# Mutations in a minibinder against a Sphingomonas OmpA family protein

Target sequence (the OmpA family protein, possibly a single domain): MAGTAHIARLPLIAAALLSSACSHQPPVSRPSALPPPAQQRPLPPPSLLPPTIGDCTPGPFIVFFAWDDTAITPEAAAILDNALAQYANCGRASVRIAGFADRSGPPRYNVVLSLRRAEVVRAYFAGHAVDPTLMTIRAFGEDPAHLRVKTPDGVQQVQNRRVEVTYGPEPD

Starting minibinder, 75 residues: SENDEIFDEMLEFAQRFEQFASYIAALMEEFLKEPSESYKKLLRKLIKAGKEGNFAEINRLMEEFMKELRKKYGL

Computed backbone of the complex, before any changes:
Amino acid sequence: MAGTAHIARLPLIAAALLSSACSHQPPVSRPSALPPPAQQRPLPPPSLLPPTIGDCTPGPFIVFFAWDDTAITPEAAAILDNALAQYANCGRASVRIAGFADRSGPPRYNVVLSLRRAEVVRAYFAGHAVDPTLMTIRAFGEDPAHLRVKTPDGVQQVQNRRVEVTYGPEPD
Amino acid sequence: SENDEIFDEMLEFAQRFEQFASYIAALMEEFLKEPSESYKKLLRKLIKAGKEGNFAEINRLMEEFMKELRKKYGL
Repeated sequence: MAGTAHIARLPLIAAALLSSACSHQPPVSRPSALPPPAQQRPLPPPSLLPPTIGDCTPGPFIVFFAWDDTAITPEAAAILDNALAQYANCGRASVRIAGFADRSGPPRYNVVLSLRRAEVVRAYFAGHAVDPTLMTIRAFGEDPAHLRVKTPDGVQQVQNRRVEVTYGPEPD
Repeated sequence: SENDEIFDEMLEFAQRFEQFASYIAALMEEFLKEPSESYKKLLRKLIKAGKEGNFAEINRLMEEFMKELRKKYGL
């Protein structure tokens, strides 16, 4: 197994620089916010209404990660795209993004890994025009109180390598 | 311990200032590998700047971190 993800320190630092220099966030060049087909005519429901309208699905929306990895897989992207589609019904709901790891590896390393997973998902939402001021992240690492599947220390478990996205009330 | 306290403060900083989370994760990784006194000094200044809401200082410290990493890795 060529298990070192790559010389991650250099790419991570470069990515962080690029992120912090995102004064160049090109406008979304793809029309990801395509206007809906001209299907609604008389009076469309006000899609800006608070999420107390009954179509808001607050989650959790759960995506999983490969061991020691932060990449969003095609399967995870499909889940996040569905979460984004559901967010359209939630107004300016808060978006809580919680990162987790399994119990394989040192606990503090797993805290940092879970933070990176949460950030990757946050960046995905931001890239789809979700207001960054509505998003929060939490990194739980391998905290036993938050395992989806209880395991002994040291045990890999795909069900624990995850990010959970939940929508809540609009922050004041 | 001092190292645990610094780690917990950095995590709290990253969760409060999500725009810096990828930078903070990189800082925490380097700290876990080698908790040198120079990194502890940088991290304490960063925690203080975060508590003060001093974004100019936060950005300056992030650039200093990058400078230290380039020096450490011969870049």

The target site combines a helical surface (R108, Y109, V111, V112, L115, R116, E119, R122) with strand residues (M135, I137, R138, A139). The starting binder meets it mainly through helices 1 and 2 and the loop between them. All structures and changes in binding described here come from computation, not measurement. Each design mutates the parent sequence, meaning the best design so far.

## Design 1: D8E/L32Q

Grafting D8E/L32Q onto the parent sequence is predicted to loosen its grip on the target greatly. In the parent, D8 on helix 1 forms a salt bridge with target R108, and L32 on helix 2 rests against the same arginine. The variant cannot be placed reliably, so its contacts are unknown and neither mutation can be singled out. Both are dropped.

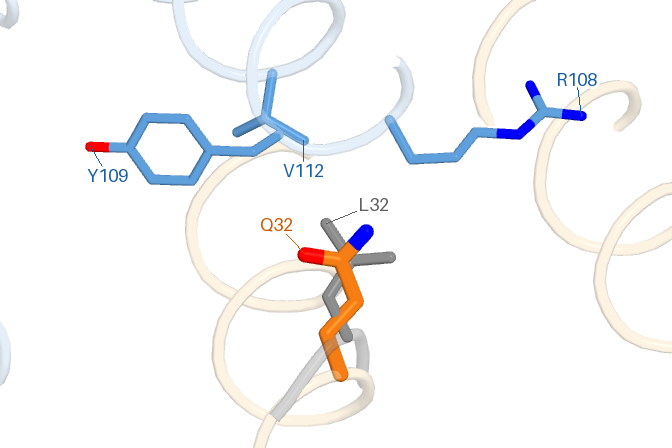
L32Q overlaid on the earlier pose near target R108, Y109 and V112, with the old side chain gray, the new one orange and target residues blue. Only one of the repeated predictions is pictured each time, with dashes for its possible hydrogen bonds; some don't hold up in repeat predictions, and the text doesn't count them.

## Design 2: L32Y

With L32Y, predicted binding gets much worse, and no dependable binding mode emerges. The space beside target R108 may suit leucine better than a bulky ring with a polar tip. L32 stays.

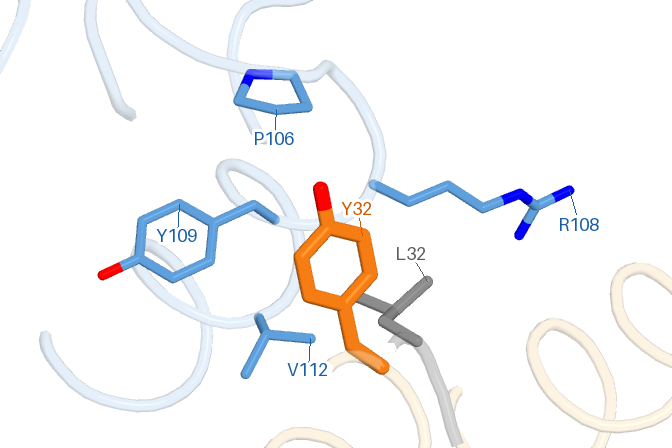
L32Y with target P106, R108, Y109 and V112.

## Design 3: Y23E

The Y23E variant is expected to be better able to bind the target, and it becomes the parent. Neither tyrosine nor glutamate at this helix 2 position holds a lasting target contact. The binder repositions, but direct contacts do not explain the gain.

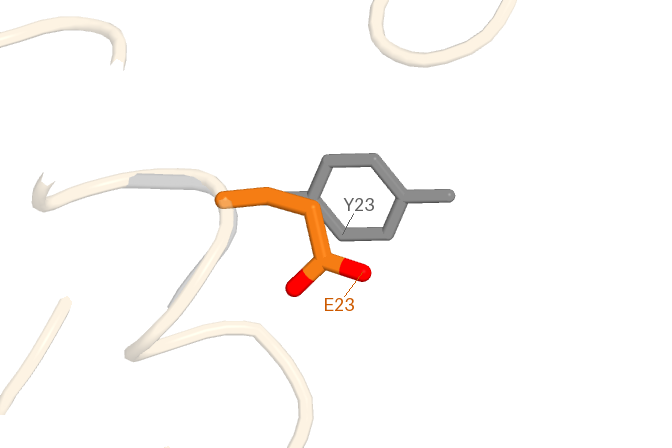
Y23E, with the old binder overlaid on the new pose and no target residue near enough to draw.

## Design 4: F7V/E18T

Versus the parent sequence, F7V/E18T is predicted to bind far worse and is discarded. F7 on helix 1 lies against target R108, V111 and V112, while E18 in the loop meets target R122 and I137. The variant's placement is uncertain. Valine may be too small to cover the phenylalanine's patch, although this design does not separate the two mutations.

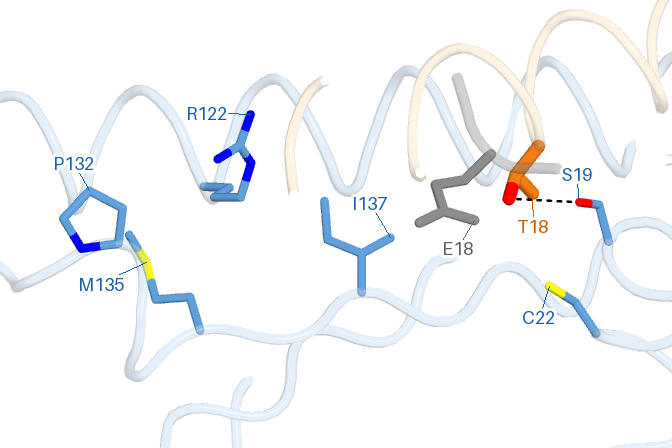
E18T amid target residues including R122, M135 and I137.

## Design 5: L11M/F55Y

Adding L11M/F55Y to the parent sequence sharply loosens its modelled grip, and neither mutation is kept. On helix 1, L11 contacts target V111, and methionine also reaches target L115. Position 55 on helix 4 has no persistent target contact with either side chain. Binder Q15 loses its hydrogen bond to the backbone of target A139, while binder E18 gains one to the backbone of target I137. This exchange may be unfavorable, or Y55 may disturb the binder's fold.

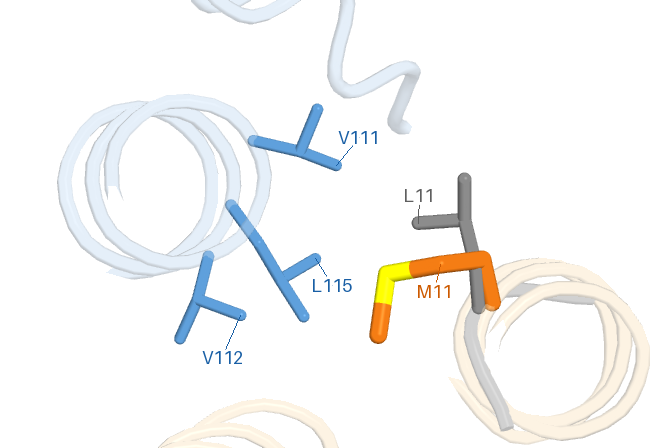
L11M near target V111, V112 and L115, with the old binder overlaid on the new pose.

## Design 6: E29M

For E29M, computed binding gets worse. E29 on helix 2 sits against target V112 and forms a salt bridge with target R116. Methionine keeps the V112 contact and adds target Y109 as the binder shifts, but the extra packing apparently cannot replace the charge pair. E29 stays.

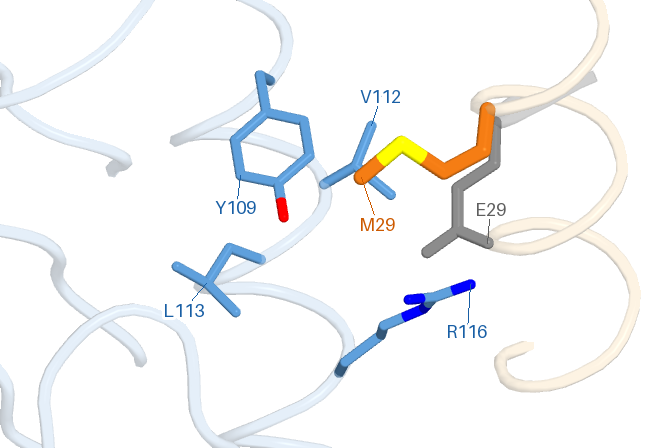
E29M with target Y109, V112, L113 and R116.

## Design 7: F7H/M28I

The F7H/M28I variant is predicted to be much less able to bind and is set aside. Binder F7 and M28, the latter on helix 2, converge on target V112 in the parent, whereas the variant yields no trustworthy complex. A more polar ring at position 7, a branched side chain at 28, or both could spoil this hydrophobic fit.

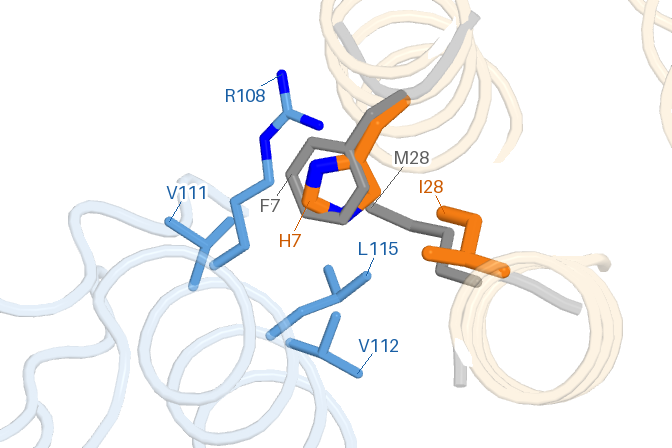
F7H/M28I overlaid on the earlier pose near target R108, V111, V112 and L115.

## Design 8: F7I

Versus the parent sequence, F7I binds far worse in the prediction, with no well-defined pose. Hydrophobicity alone seems insufficient here: a flat ring probably spans target R108, V111 and V112 in a way isoleucine cannot. F7 stays.

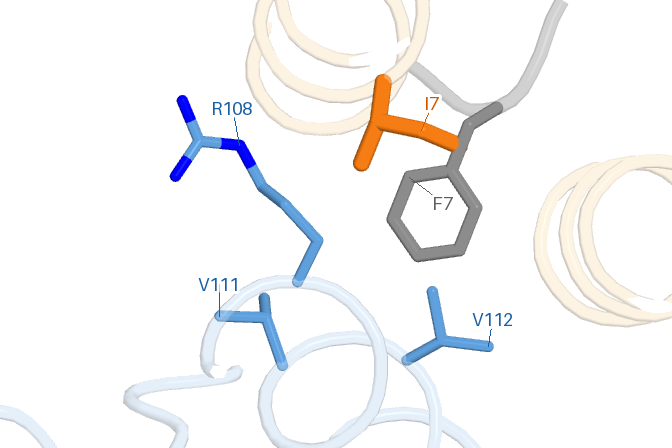
F7I with target R108, V111 and V112.

## Design 9: E18L

Introducing E18L into the parent sequence greatly weakens its predicted hold, so the mutation is dropped. Glutamate lies against target R122 and I137, but the leucine variant cannot be positioned with confidence. Simply offering I137 a hydrophobic neighbor does not appear to be enough.

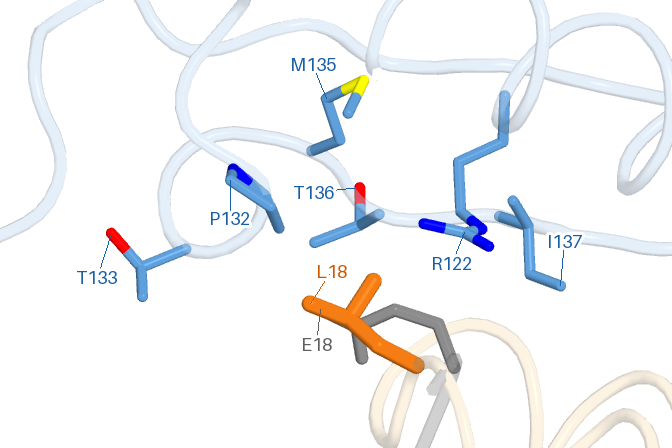
E18L overlaid on the earlier pose, among target residues including R122, M135 and I137.

## Design 10: F7Y/M28Q

In the case of F7Y/M28Q, modelled binding gets much worse, and the parent is retained. No reliable arrangement replaces the original contacts. Both mutations bring polar groups to side chains that meet target V112, which could be costly to bury, but their separate effects are unknown.

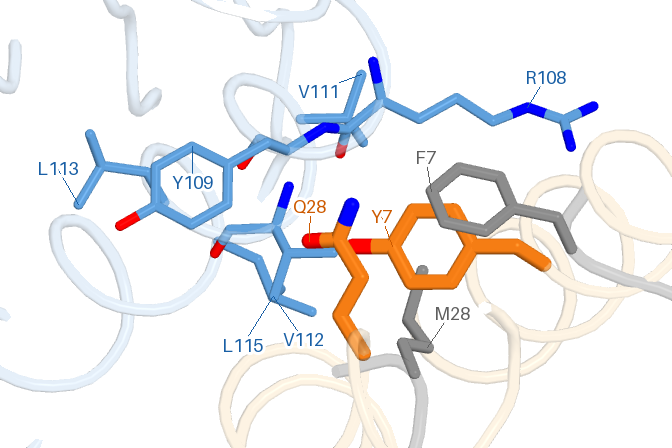
F7Y/M28Q overlaid on the earlier pose, among target residues including R108, V111 and V112.

## Design 11: E18P

The E18P variant is expected to be far better able to bind, and it becomes the parent, with Y23E retained. The binder settles differently, and proline keeps the contact with target I137 while giving up target R122. Because leucine has the opposite effect, the benefit plausibly comes from proline restricting the loop backbone rather than from hydrophobicity or loss of charge.

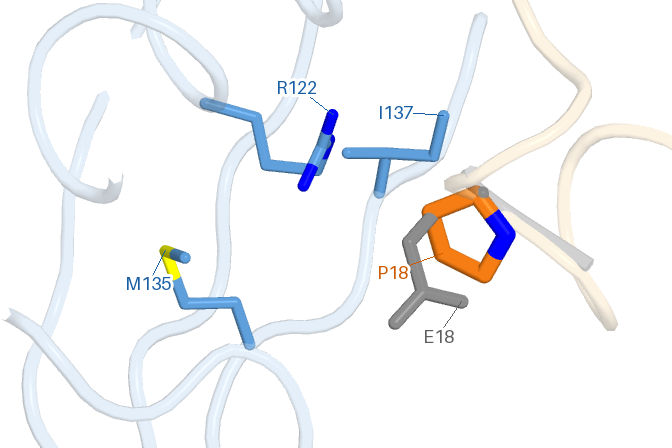
E18P near target R122, M135 and I137, with the old binder overlaid on the new pose.

## Design 12: A26N

Versus the parent sequence, A26N is predicted to bind about equally well and is not adopted. A26 on helix 2 only grazes target R116, whereas asparagine hydrogen-bonds to it. Binder E29 meanwhile loses contact with target V112, which may offset the new bond.

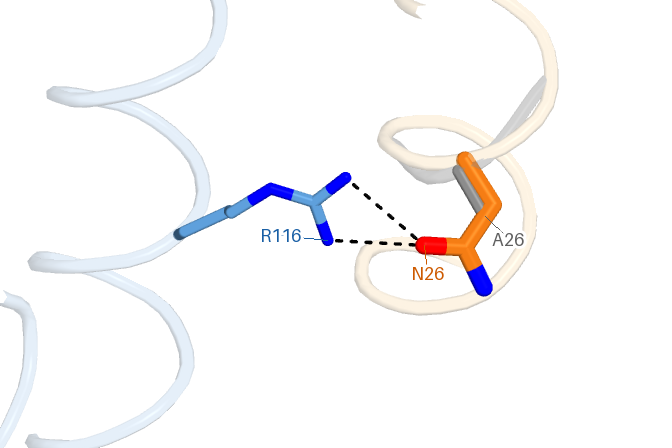
A26N with target R116.

## Design 13: L11A/A26V

Grafting L11A/A26V onto the parent sequence loosens its computed grip severely, and both mutations are dropped. Alanine scarcely reaches target V111, against which L11 rests, and valine at 26 remains at the fringe of target R116. Binder E29 again loses target V112. Shortening L11 is a likely cause, though it is not tested alone.

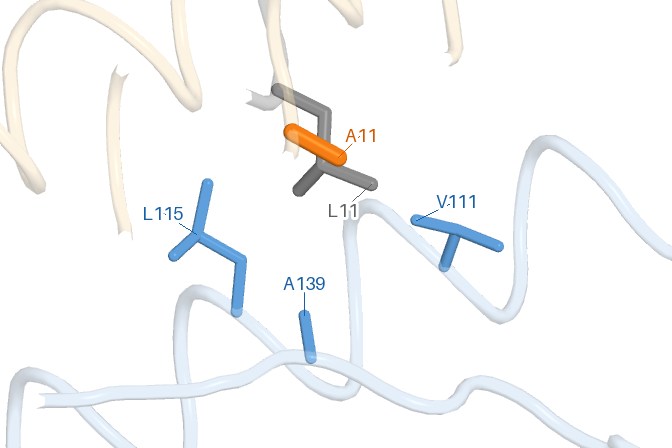
L11A with target V111, L115 and A139.

## Design 14: S22K/A26S

With S22K/A26S, predicted binding stays about where it was, and the parent is unchanged. S22 on helix 2 only brushes target R116 and E119, while lysine lies against E119. Serine at 26 turns a marginal contact with R116 into a hydrogen bond, and binder A25 picks up target L115. The added polar contacts may offer little over those available with water.

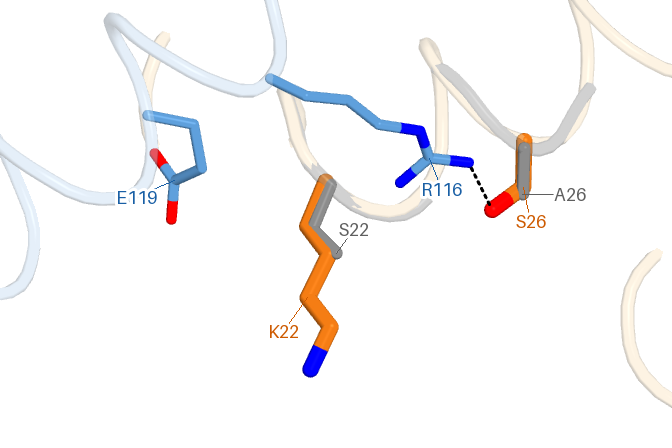
S22K/A26S with target R116 and E119.

## Design 15: D4Y

The D4Y variant is predicted to be far less able to bind. D4 on helix 1 forms a salt bridge with target R108, which neutral tyrosine cannot supply, and the variant has no convincing placement. The charge pair probably helps anchor this end of the helix. D4 stays.

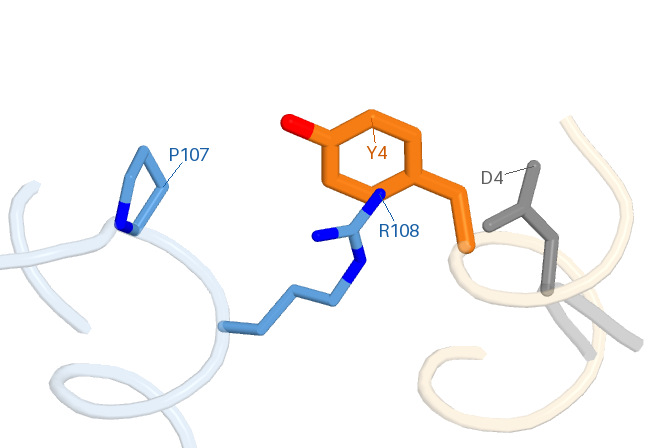
D4Y with target P107 and R108.

## Design 16: N3D/I47K

Versus the parent sequence, N3D/I47K is computed to bind better, and both mutations are carried forward. N3 on helix 1 skims target R108, whereas aspartate makes no stable target contact, nor does either residue at position 47 on helix 3. The pose changes, and binder L11 now also contacts target L115. This packing may contribute, but neither mutation can be credited alone.

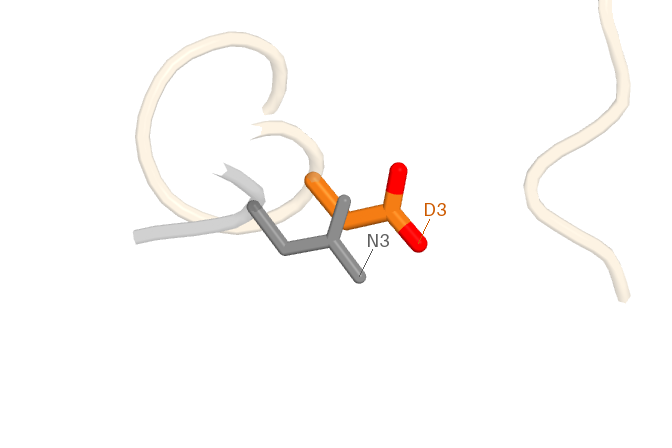
N3D, with no target residue near enough to draw.

## Design 17: S22Y

Placing S22Y in the parent sequence leaves its predicted grip essentially unchanged, and the mutation is not kept. Tyrosine rests on target E119 in a shifted pose, replacing serine's glancing contacts with target R116 and E119. As in the design carrying lysine here, a longer reach brings no evident benefit.

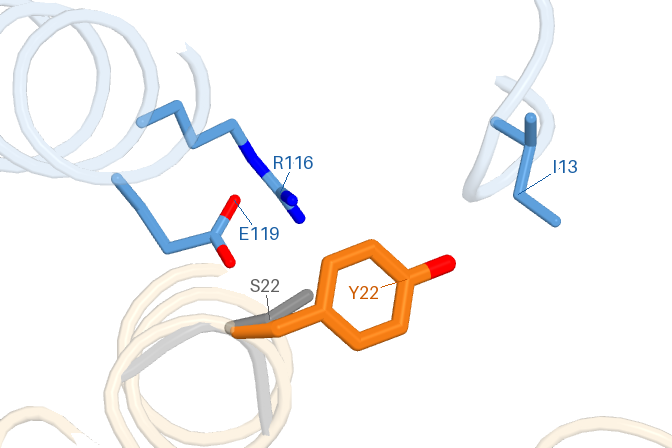
S22Y near target I13, R116 and E119, with the old binder overlaid on the new pose.

## Final design: N3D/E18P/Y23E/I47K

Design 16 is the best overall and is predicted to bind far better than the starting binder, with a confidently modelled interface.

Final sequence: SEDDEIFDEMLEFAQRFPQFASEIAALMEEFLKEPSESYKKLLRKLKKAGKEGNFAEINRLMEEFMKELRKKYGL

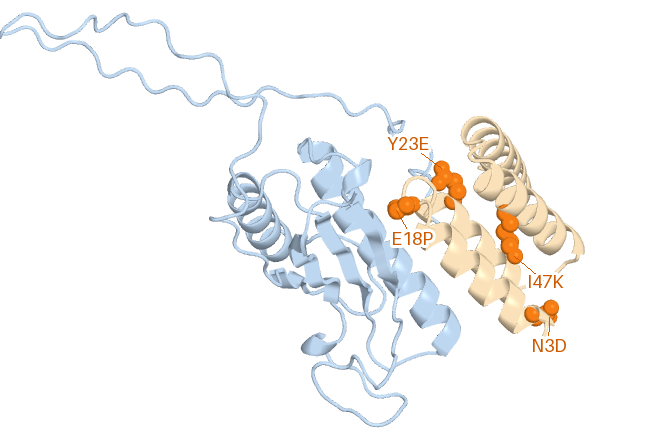
The final complex, with the target pale blue, the binder pale orange and the side chains of N3D/E18P/Y23E/I47K as orange spheres.

The predictions favor a binder that covers target V111, V112 and L115 with nonpolar side chains, here F7, L11, A14 and M28, and keeps L32 against target R108. Single mutations support phenylalanine at 7 and leucine at 32, while the evidence for L11 and M28 comes only from paired mutations. Acidic residues at binder positions 4 and 29 are favored opposite target R108 and R116, as is proline at 18 beside target I137. Binder Q15, which hydrogen-bonds to the backbone of target A139, and the small A21 and A25 also contact the site but are never varied.

The predictions argue against trading the salt bridges for uncharged bulk, replacing the F7 ring, or placing tyrosine at 32 or leucine at 18. Extra contacts from binder positions 22 and 26 bring no clear gain. Charged residues outside the direct interface (E23, and D3 together with K47) improve predicted binding, for reasons the contacts leave largely unexplained.